Side-chain substitutions in a minibinder against a bacterial alpha/beta fold hydrolase

The target is a bacterial alpha/beta fold hydrolase: MAAAAAGPAMAADGDRRAFLIKNFALENGKVLPEAKVMYATYGTLNSARDNVVLLPSHYMADAHGYEWLIGPGKALDPKKYFMVATELFGNGKSSSPSNTPAPFDGPRFPVTSIRDNVAAVHRLLGDALGVRHLRAIVGFSMGGEQAFQWAVTYPDFMDRIVVTS

The starting binder is: RRRRAPGSPEVVAALPPSEWPRARRIAREIRRRSGREAVYLPLFDPADISPEELLEEVGLDSDYVADGIVEEFTDDD

The two are predicted to dock like this:
Amino acid sequence: MAAAAAGPAMAADGDRRAFLIKNFALENGKVLPEAKVMYATYGTLNSARDNVVLLPSHYMADAHGYEWLIGPGKALDPKKYFMVATELFGNGKSSSPSNTPAPFDGPRFPVTSIRDNVAAVHRLLGDALGVRHLRAIVGFSMGGEQAFQWAVTYPDFMDRIVVTS
Amino acid sequence: RRRRAPGSPEVVAALPPSEWPRARRIAREIRRRSGREAVYLPLFDPADISPEELLEEVGLDSDYVADGIVEEFTDDD
């Protein structure tokens, strides 16, 4: 049985999916009744569960921002790695002012921090994907700020981070 | 110039040199939070390395970072 925890591949590489968290507590004390984190995956989680690369997106970007580095024979090779690309709160697709119902709709949408996003993705990795350790986090620009925050918040959760501006 | 203390994350960064002091402060915070004696911070100037080269040089499977500034942070301060 290949990956009972990972399950069969339900979507093609790069297809955007939603992960939902009930009653997600933000560090500022507000609680989103349902937080939505958009993500995409590329490749397959191996049996040792040690080939996972997290790709946190730029501000306002969708999960596809790293696709120019993804491909056979490229550094982010889906034959070698299971990549998880995620989208920040506020980008219009993850929980955002434009898509969140009352009481947090529009201008009432709470301020969310990079730490909030890290916590939500940590939940995504464990609860939806069965991932408990990352080979690496690769982040550009705001994705780099997320990678730094990951290593500060969860320093034992990854082997390395790769940050570039 | 080889791999560093076990269990610490490697912090590989290609950032303008003006940002290196901040990257060092973050690496020291990571060391304090992890409880490790050292954290390795290979630093690269992005003028000297592209993102593709950075990932290939570091290699997601690489045991070794040869072409950057490698800094160890210890418990001496």
């Amino acid at each position: 049985m290949a990956a009972a925890a990972a399950g069969p591949a339900m979507a093609a590489d790069g297809d955007r999916r939603a992960f939902l968290i009930k009653n997600f507590a933000l560090e500022n004390g507000k609680v989103l009744p349902e937080a939505k984190v958009m993500y995409a995956t590329y490749g397959t989680l191996n049996s040792a569960r040690d080939n996972v690369v997290l790709l946190p997106s730029h501000y306002m970007a969708d999960a596809h921002g790293y696709e120019w580095l993804i491909g056979p024979g490229k550094a982010l090779d889906p034959k070698k790695y299971f990549m998880v690309a995620t989208e920040l709160f506020g980008n219009g697709k993850s929980s955002s002012p434009s898509n969140t119902p009352a009481p947090f709709d529009g201008p009432r949408f709470p301020v969310t921090s990079i730490r909030d996003n890290v916590a939500a993705v940590h939940r995504l990795l464990g609860d939806a994907l069965g991932v408990r350790h990352l080979r690496a986090i690769v982040g550009f620009s705001m994705g780099g700020e997320q990678a730094f925050q990951w290593a500060v918040t969860y320093p034992d959760f990854m082997d390395r981070i790769v940050v570039t501006s | 110039r080889r791999r560093r203390a076990p269990g610490s994350p490697e912090v590989v960064a290609a950032l303008p040199p003006s940002e290196w002091p901040r990257a060092r402060r973050i690496a020291r915070e990571i060391r304090r939070r992890s409880g490790r004696e050292a954290v390795y911070l290979p630093l690269f100037d992005p003028a000297d390395i592209s993102p593709e080269e950075l990932l290939e040089e570091v290699g997601l499977d690489s045991d070794y970072v040869a072409d950057g500034i490698v800094e160890e942070f210890t418990d001496d301060d």

All structures and binding outcomes here are computed predictions, and none has been measured in an experiment.

The binder's Ala14 makes backbone hydrogen bonds with target Val163, Thr164 and Ser165, while its strand neighbour Leu15 rests against target Phe148 and Ser165. Is A14L/L15Q predicted to bind better than the start, worse, or the same? Far worse. Leu14 keeps the strand pairing, but Gln15 loses Phe148 and only grazes Val163 and Ser165. Lost hydrophobic contact is a plausible cause, though the two substitutions cannot be separated.

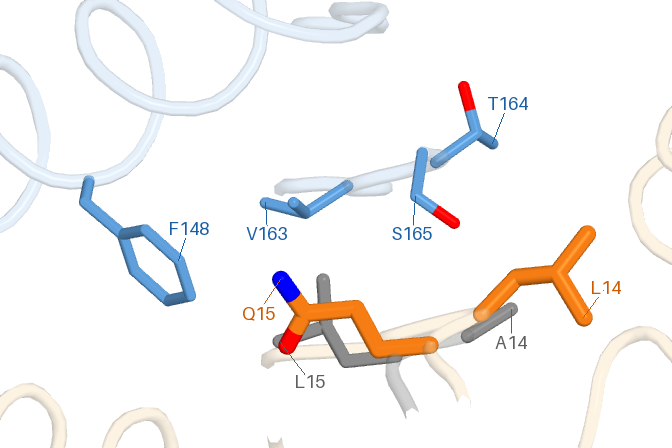
A14L/L15Q is shown with old side chains gray, new ones orange, and target Phe148, Val163, Thr164 and Ser165 blue. Throughout, dashed lines are the polar contacts of just the one model drawn; the text counts only contacts that most of the models share.

Leu54, in the binder's second helix, lies against target Val162. How would you characterise the outcome of L54H? Predicted binding is severely impaired. The variant cannot be placed reliably, so its contacts are unknown. A polar imidazole may be a poor partner for valine.

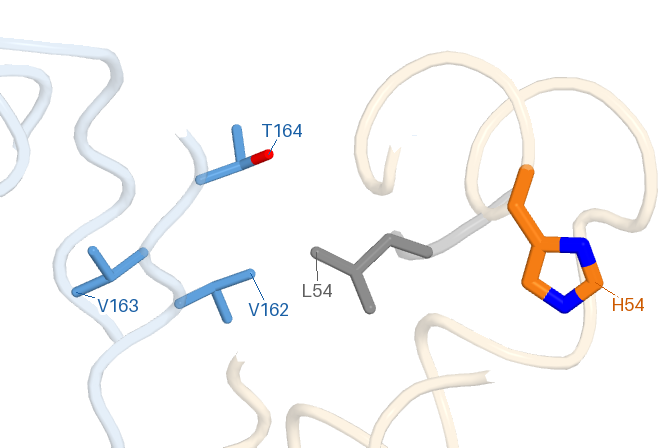
L54H is overlaid on the earlier design's pose, beside target Val162, Val163 and Thr164.

Ile30, in the binder's first helix, touches target Ala151 and Val152, and binder loop residue Arg36 forms a salt bridge with target Asp156. Is I30Y/R36Y likely to harm binding? No, it is predicted to help, and this design becomes the running best. Tyr30 contacts target Ala151, Pro155 and Met158, while Tyr36 brushes Pro155, Asp156 and Met158. The rings may cover this target loop better, but this comparison credits neither alone.

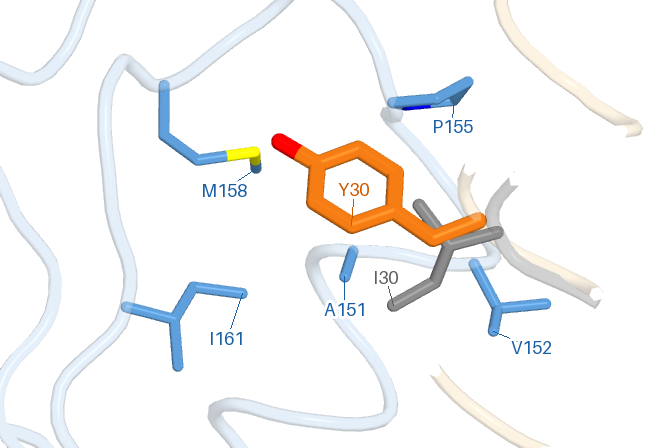
I30Y is shown with target Ala151, Val152, Pro155 and Met158.

The binder's Pro16, in a loop after the strand, only skims target Ser165. Does P16L compromise binding relative to the running best? Yes, heavily, according to the prediction. Leu16 also skims Ser165, so its own contacts explain little. Binder Val12 and Ala14 lose packing against target Val162 and Thr164, suggesting that proline's rigidity helps position the strand.

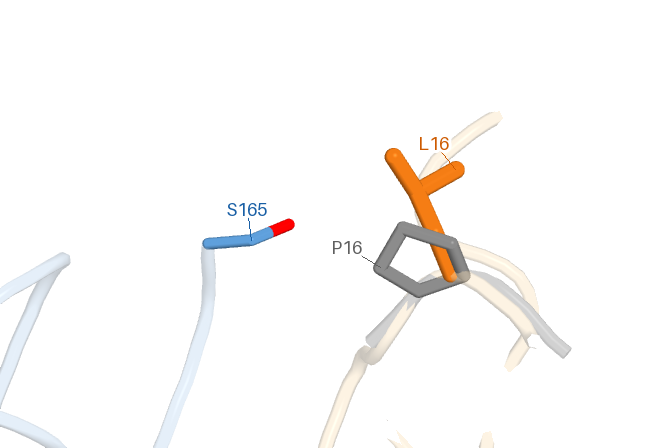
P16L is shown beside target Ser165.

Glu52, in the binder's second helix, leans on target Trp68 and Leu69. What happens to binding with E52D? It is predicted to stay roughly unchanged, and Glu52 is kept. The shorter Asp52 hardly reaches either residue, which suggests that this packing is dispensable, at least while the side chain stays acidic.

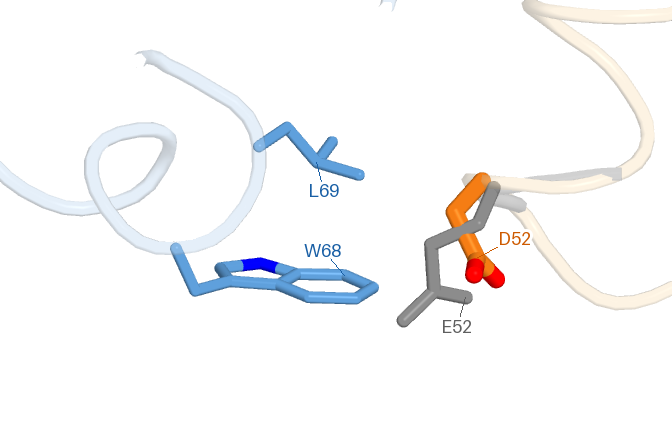
E52D is shown with target Trp68 and Leu69.

Binder Ala14 pairs with the target strand and touches its Thr164, while binder Leu54 meets target Val162. Would A14E/L54M bind more weakly than the running best, or more strongly? Much more weakly, the prediction says. No dependable bound arrangement emerges. A charge beside the paired strands or a more flexible side chain at 54 could each be responsible.

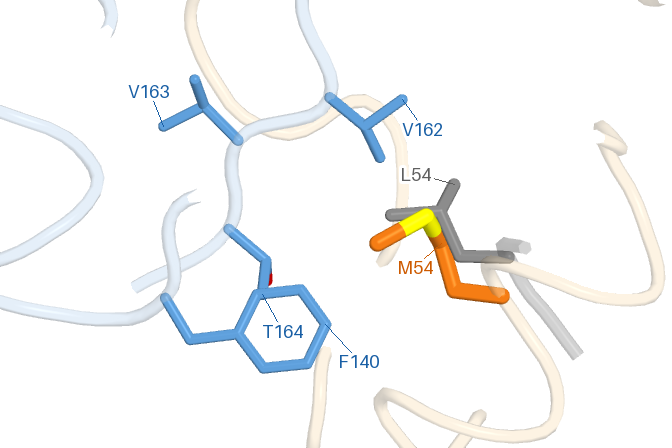
L54M is shown with target Phe140, Val162, Val163 and Thr164.

Ile26, in the binder's first helix, sits against target Phe148. Is I26W better than the running best, worse, or the same? Its predicted binding is far worse. Trp26 reaches both Phe148 and Val152 of the target, but binder Leu15 loses target Thr164 and Ser165, and binder Tyr30 loses target Met158. The bulky indole probably disturbs the surrounding fit.

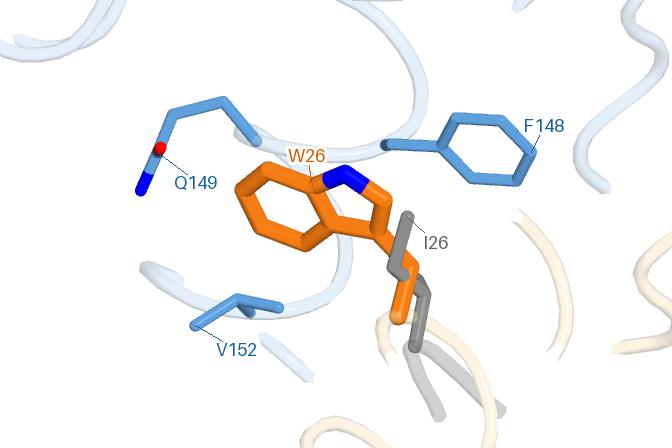
I26W is shown with target Phe148, Gln149 and Val152.

Glu10 in the binder's strand and Arg22 in its first helix form salt bridges with target Arg160 and Glu145, respectively. How would you describe the outcome of E10W/R22H? Modelled binding is impaired. Trp10 lies against Arg160 but loses a backbone pairing with target Asp159, while His22 hydrogen-bonds to Glu145. These contacts probably cannot replace the charge pairs, though each substitution's share is unknown.

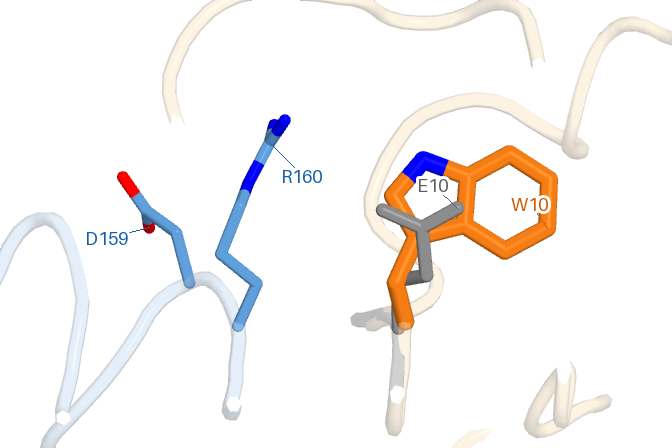
E10W is shown with target Asp159 and Arg160.

The binder's Tyr30 contacts target Ala151, Pro155 and Met158. Is the reversion Y30I likely to harm binding? No, it is predicted to be beneficial, and this design becomes the running best. Ile30 returns to target Ala151 and Val152, and the retained binder Tyr36 now settles against target Asp156. The smaller residue may leave that ring room to fit. With R36Y now the only difference from the start, the earlier gain appears to come from position 36.

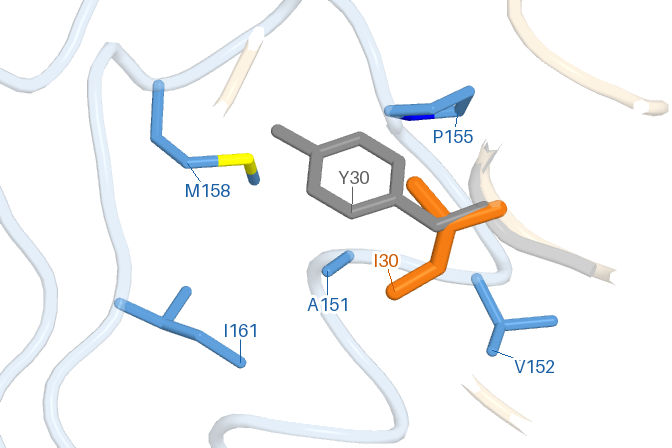
Y30I is shown with target Ala151, Val152, Pro155 and Met158.

Binder Glu10 pairs through its backbone with target Asp159 and Ile161, and through its charge with target Arg160. Does E10I compromise binding relative to the running best? Yes, it is predicted to. Ile10 keeps the backbone bonds and still touches Arg160, which points to the missing salt bridge as the cost.

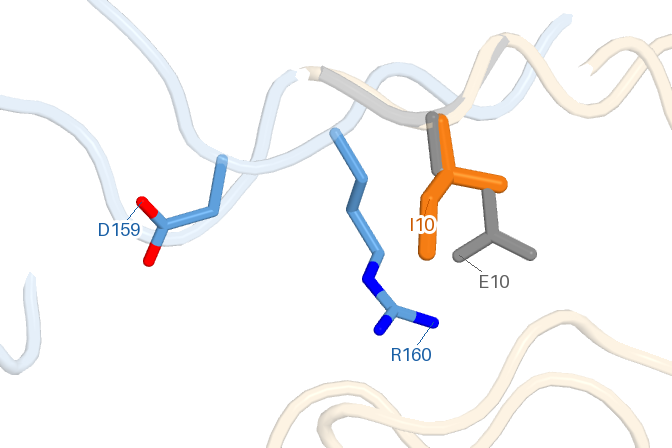
E10I is shown with target Asp159 and Arg160.

Leu55, in the binder's second helix, nestles among target Leu69, Ala75, Val138 and Val162. What happens if we go with L55Y? Computed binding gets much weaker. Tyr55 touches the same residues, but the binder shifts, and its Val11, Ala14 and Tyr36 lose contacts. The hydrophobic pocket seems too tight for a ring carrying a hydroxyl.

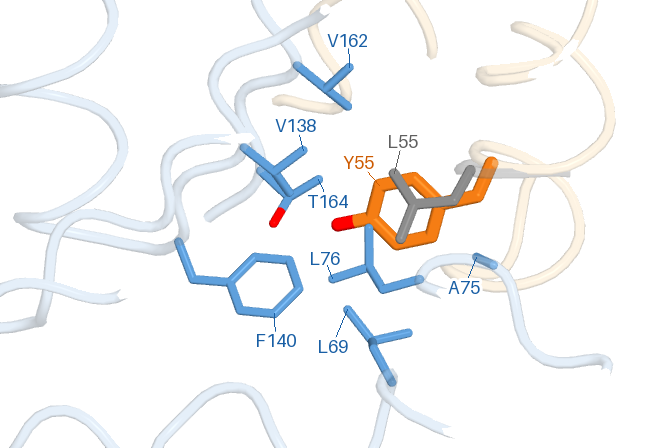
L55Y is shown among target Leu69, Ala75, Val138 and Val162.

Binder Ala14 hydrogen-bonds to target Val163, Thr164 and Ser165, and binder Glu52 touches target Trp68 and Leu69. Would A14G/E52I bind more weakly than the running best, or more strongly? More weakly, by prediction. Gly14 loses the Ser165 pairing and the packing against Thr164, and Ile52 retains only Trp68. Glycine may loosen the strand, although Ile52 could also contribute.

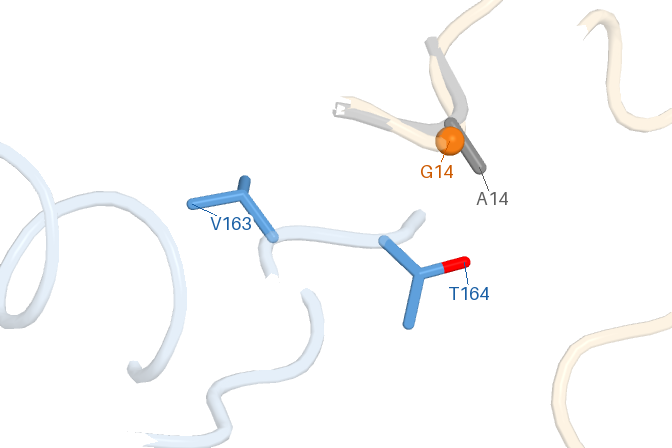
A14G is shown with target Val163 and Thr164.

Binder loop residue Arg4 lies near the similarly charged target Arg160, and binder Leu54 touches target Val162. Is R4E/L54Y better than the running best, worse, or the same? Predicted binding is worse. Glu4 finds no lasting partner, while Tyr54 contacts target Val162 and Thr164 and hydrogen-bonds to the backbone of Val163. Binder Val12 loses Val162, so crowding by the ring may outweigh any relief of repulsion, but neither substitution is tested alone.

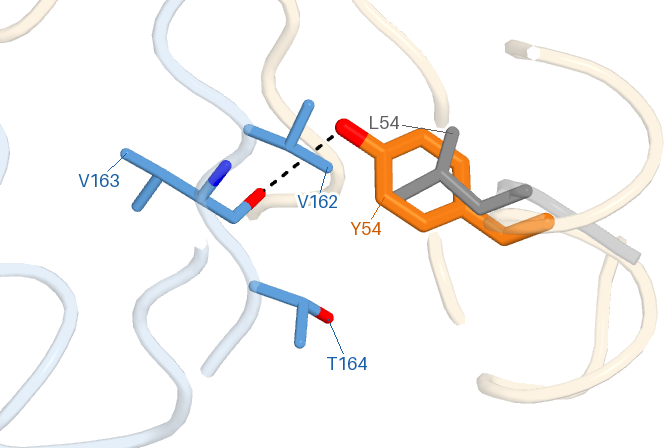
L54Y is shown with target Val162, Val163 and Thr164.

The binder's Glu10 lies along target Arg160 and forms a salt bridge with it. How would you characterise the outcome of E10Q? Binding is predicted to be impaired. Gln10 preserves the backbone pairing but loses both interactions with Arg160. Since glutamine has nearly the shape of glutamate, the negative charge is probably what matters.

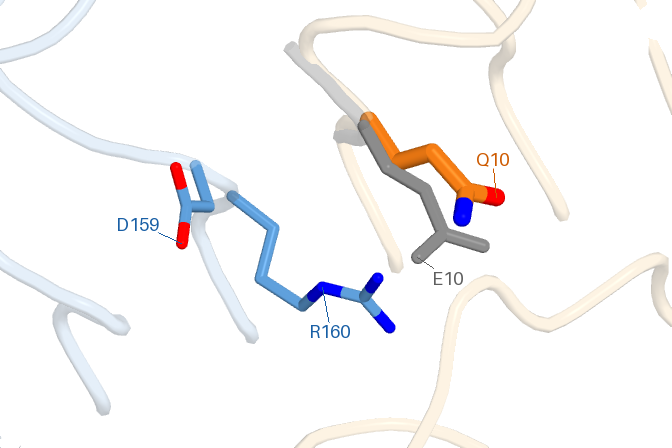
E10Q is shown with target Asp159 and Arg160.

Binder loop residue Pro9 lightly touches target Pro155, Met158 and Asp159, while its neighbour Glu10 engages target Asp159, Arg160 and Ile161. Is P9G/E10P likely to harm binding? Yes, it is predicted to be harmful. Gly9 merely grazes Arg160, and Pro10 keeps only the Ile161 pairing. Proline lacks both a charge and a backbone NH, which may explain the loss, and glycine's flexibility could add to it.

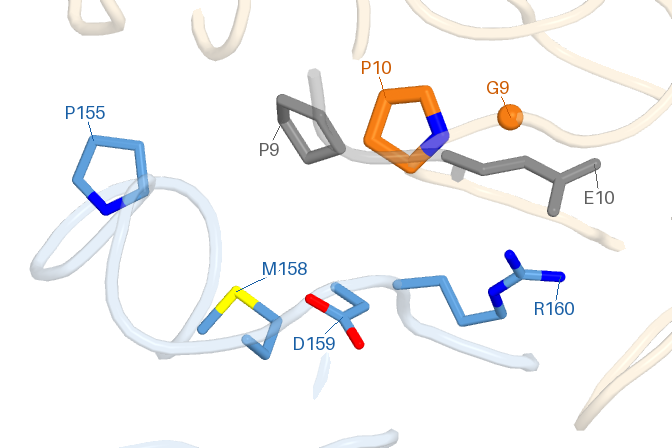
P9G/E10P is shown with target Pro155, Met158, Asp159 and Arg160.

Binder Leu54 makes a hydrophobic contact with target Val162. Does L54N compromise binding relative to the running best? Yes, the predicted loss is large. Asn54 leaves Val162 and scarcely reaches target Thr164, and the binder shifts position. As with histidine, a polar side chain seems ill suited to this nonpolar spot.

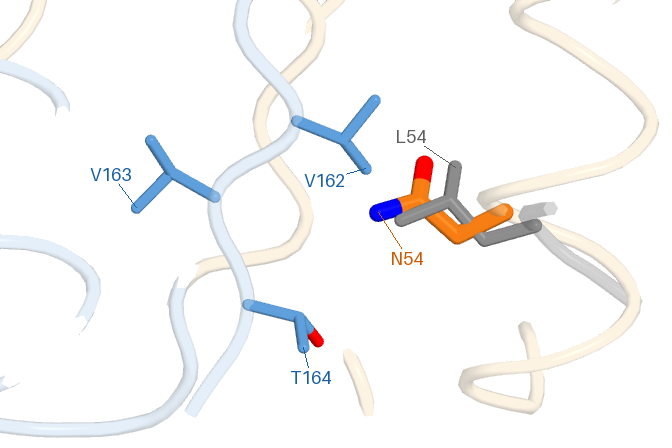
L54N is shown with target Val162, Val163 and Thr164.

The best design overall carries only R36Y. It is predicted to bind better than the start, with a confidently modelled interface: RRRRAPGSPEVVAALPPSEWPRARRIAREIRRRSGYEAVYLPLFDPADISPEELLEEVGLDSDYVADGIVEEFTDDD

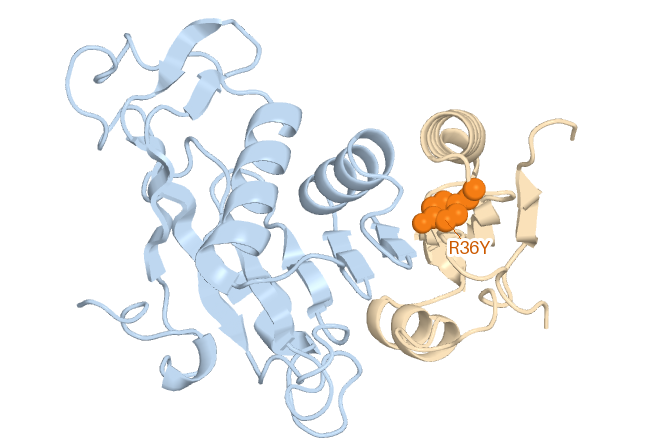
The whole final complex shows the target in pale blue and the binder in pale orange, with the R36Y side chain as orange spheres.

The predictions favor a binder strand that pairs with the target from Asp159 to Ser165. On that strand they favor a negative Glu10 facing target Arg160, and nonpolar Val11, Val12 and Leu15 against target Ile161, Val162 and Phe148. Pro16 is worth keeping despite its faint contact. So is the small Ala14, although its replacements all come with a second substitution.

On the binder's helices, the predictions favor medium-sized aliphatic side chains: Ile26 against target Phe148, Ile30 against target Ala151 and Val152, and Leu54 and Leu55 around target Val162. Binder position 36 does better with tyrosine than arginine beside target Asp156, and position 52 accepts either acidic residue. The changes to avoid are removing the charge at 10, placing polar residues at 54, and putting large aromatic rings at 26, 30 or 55, even where they add contacts.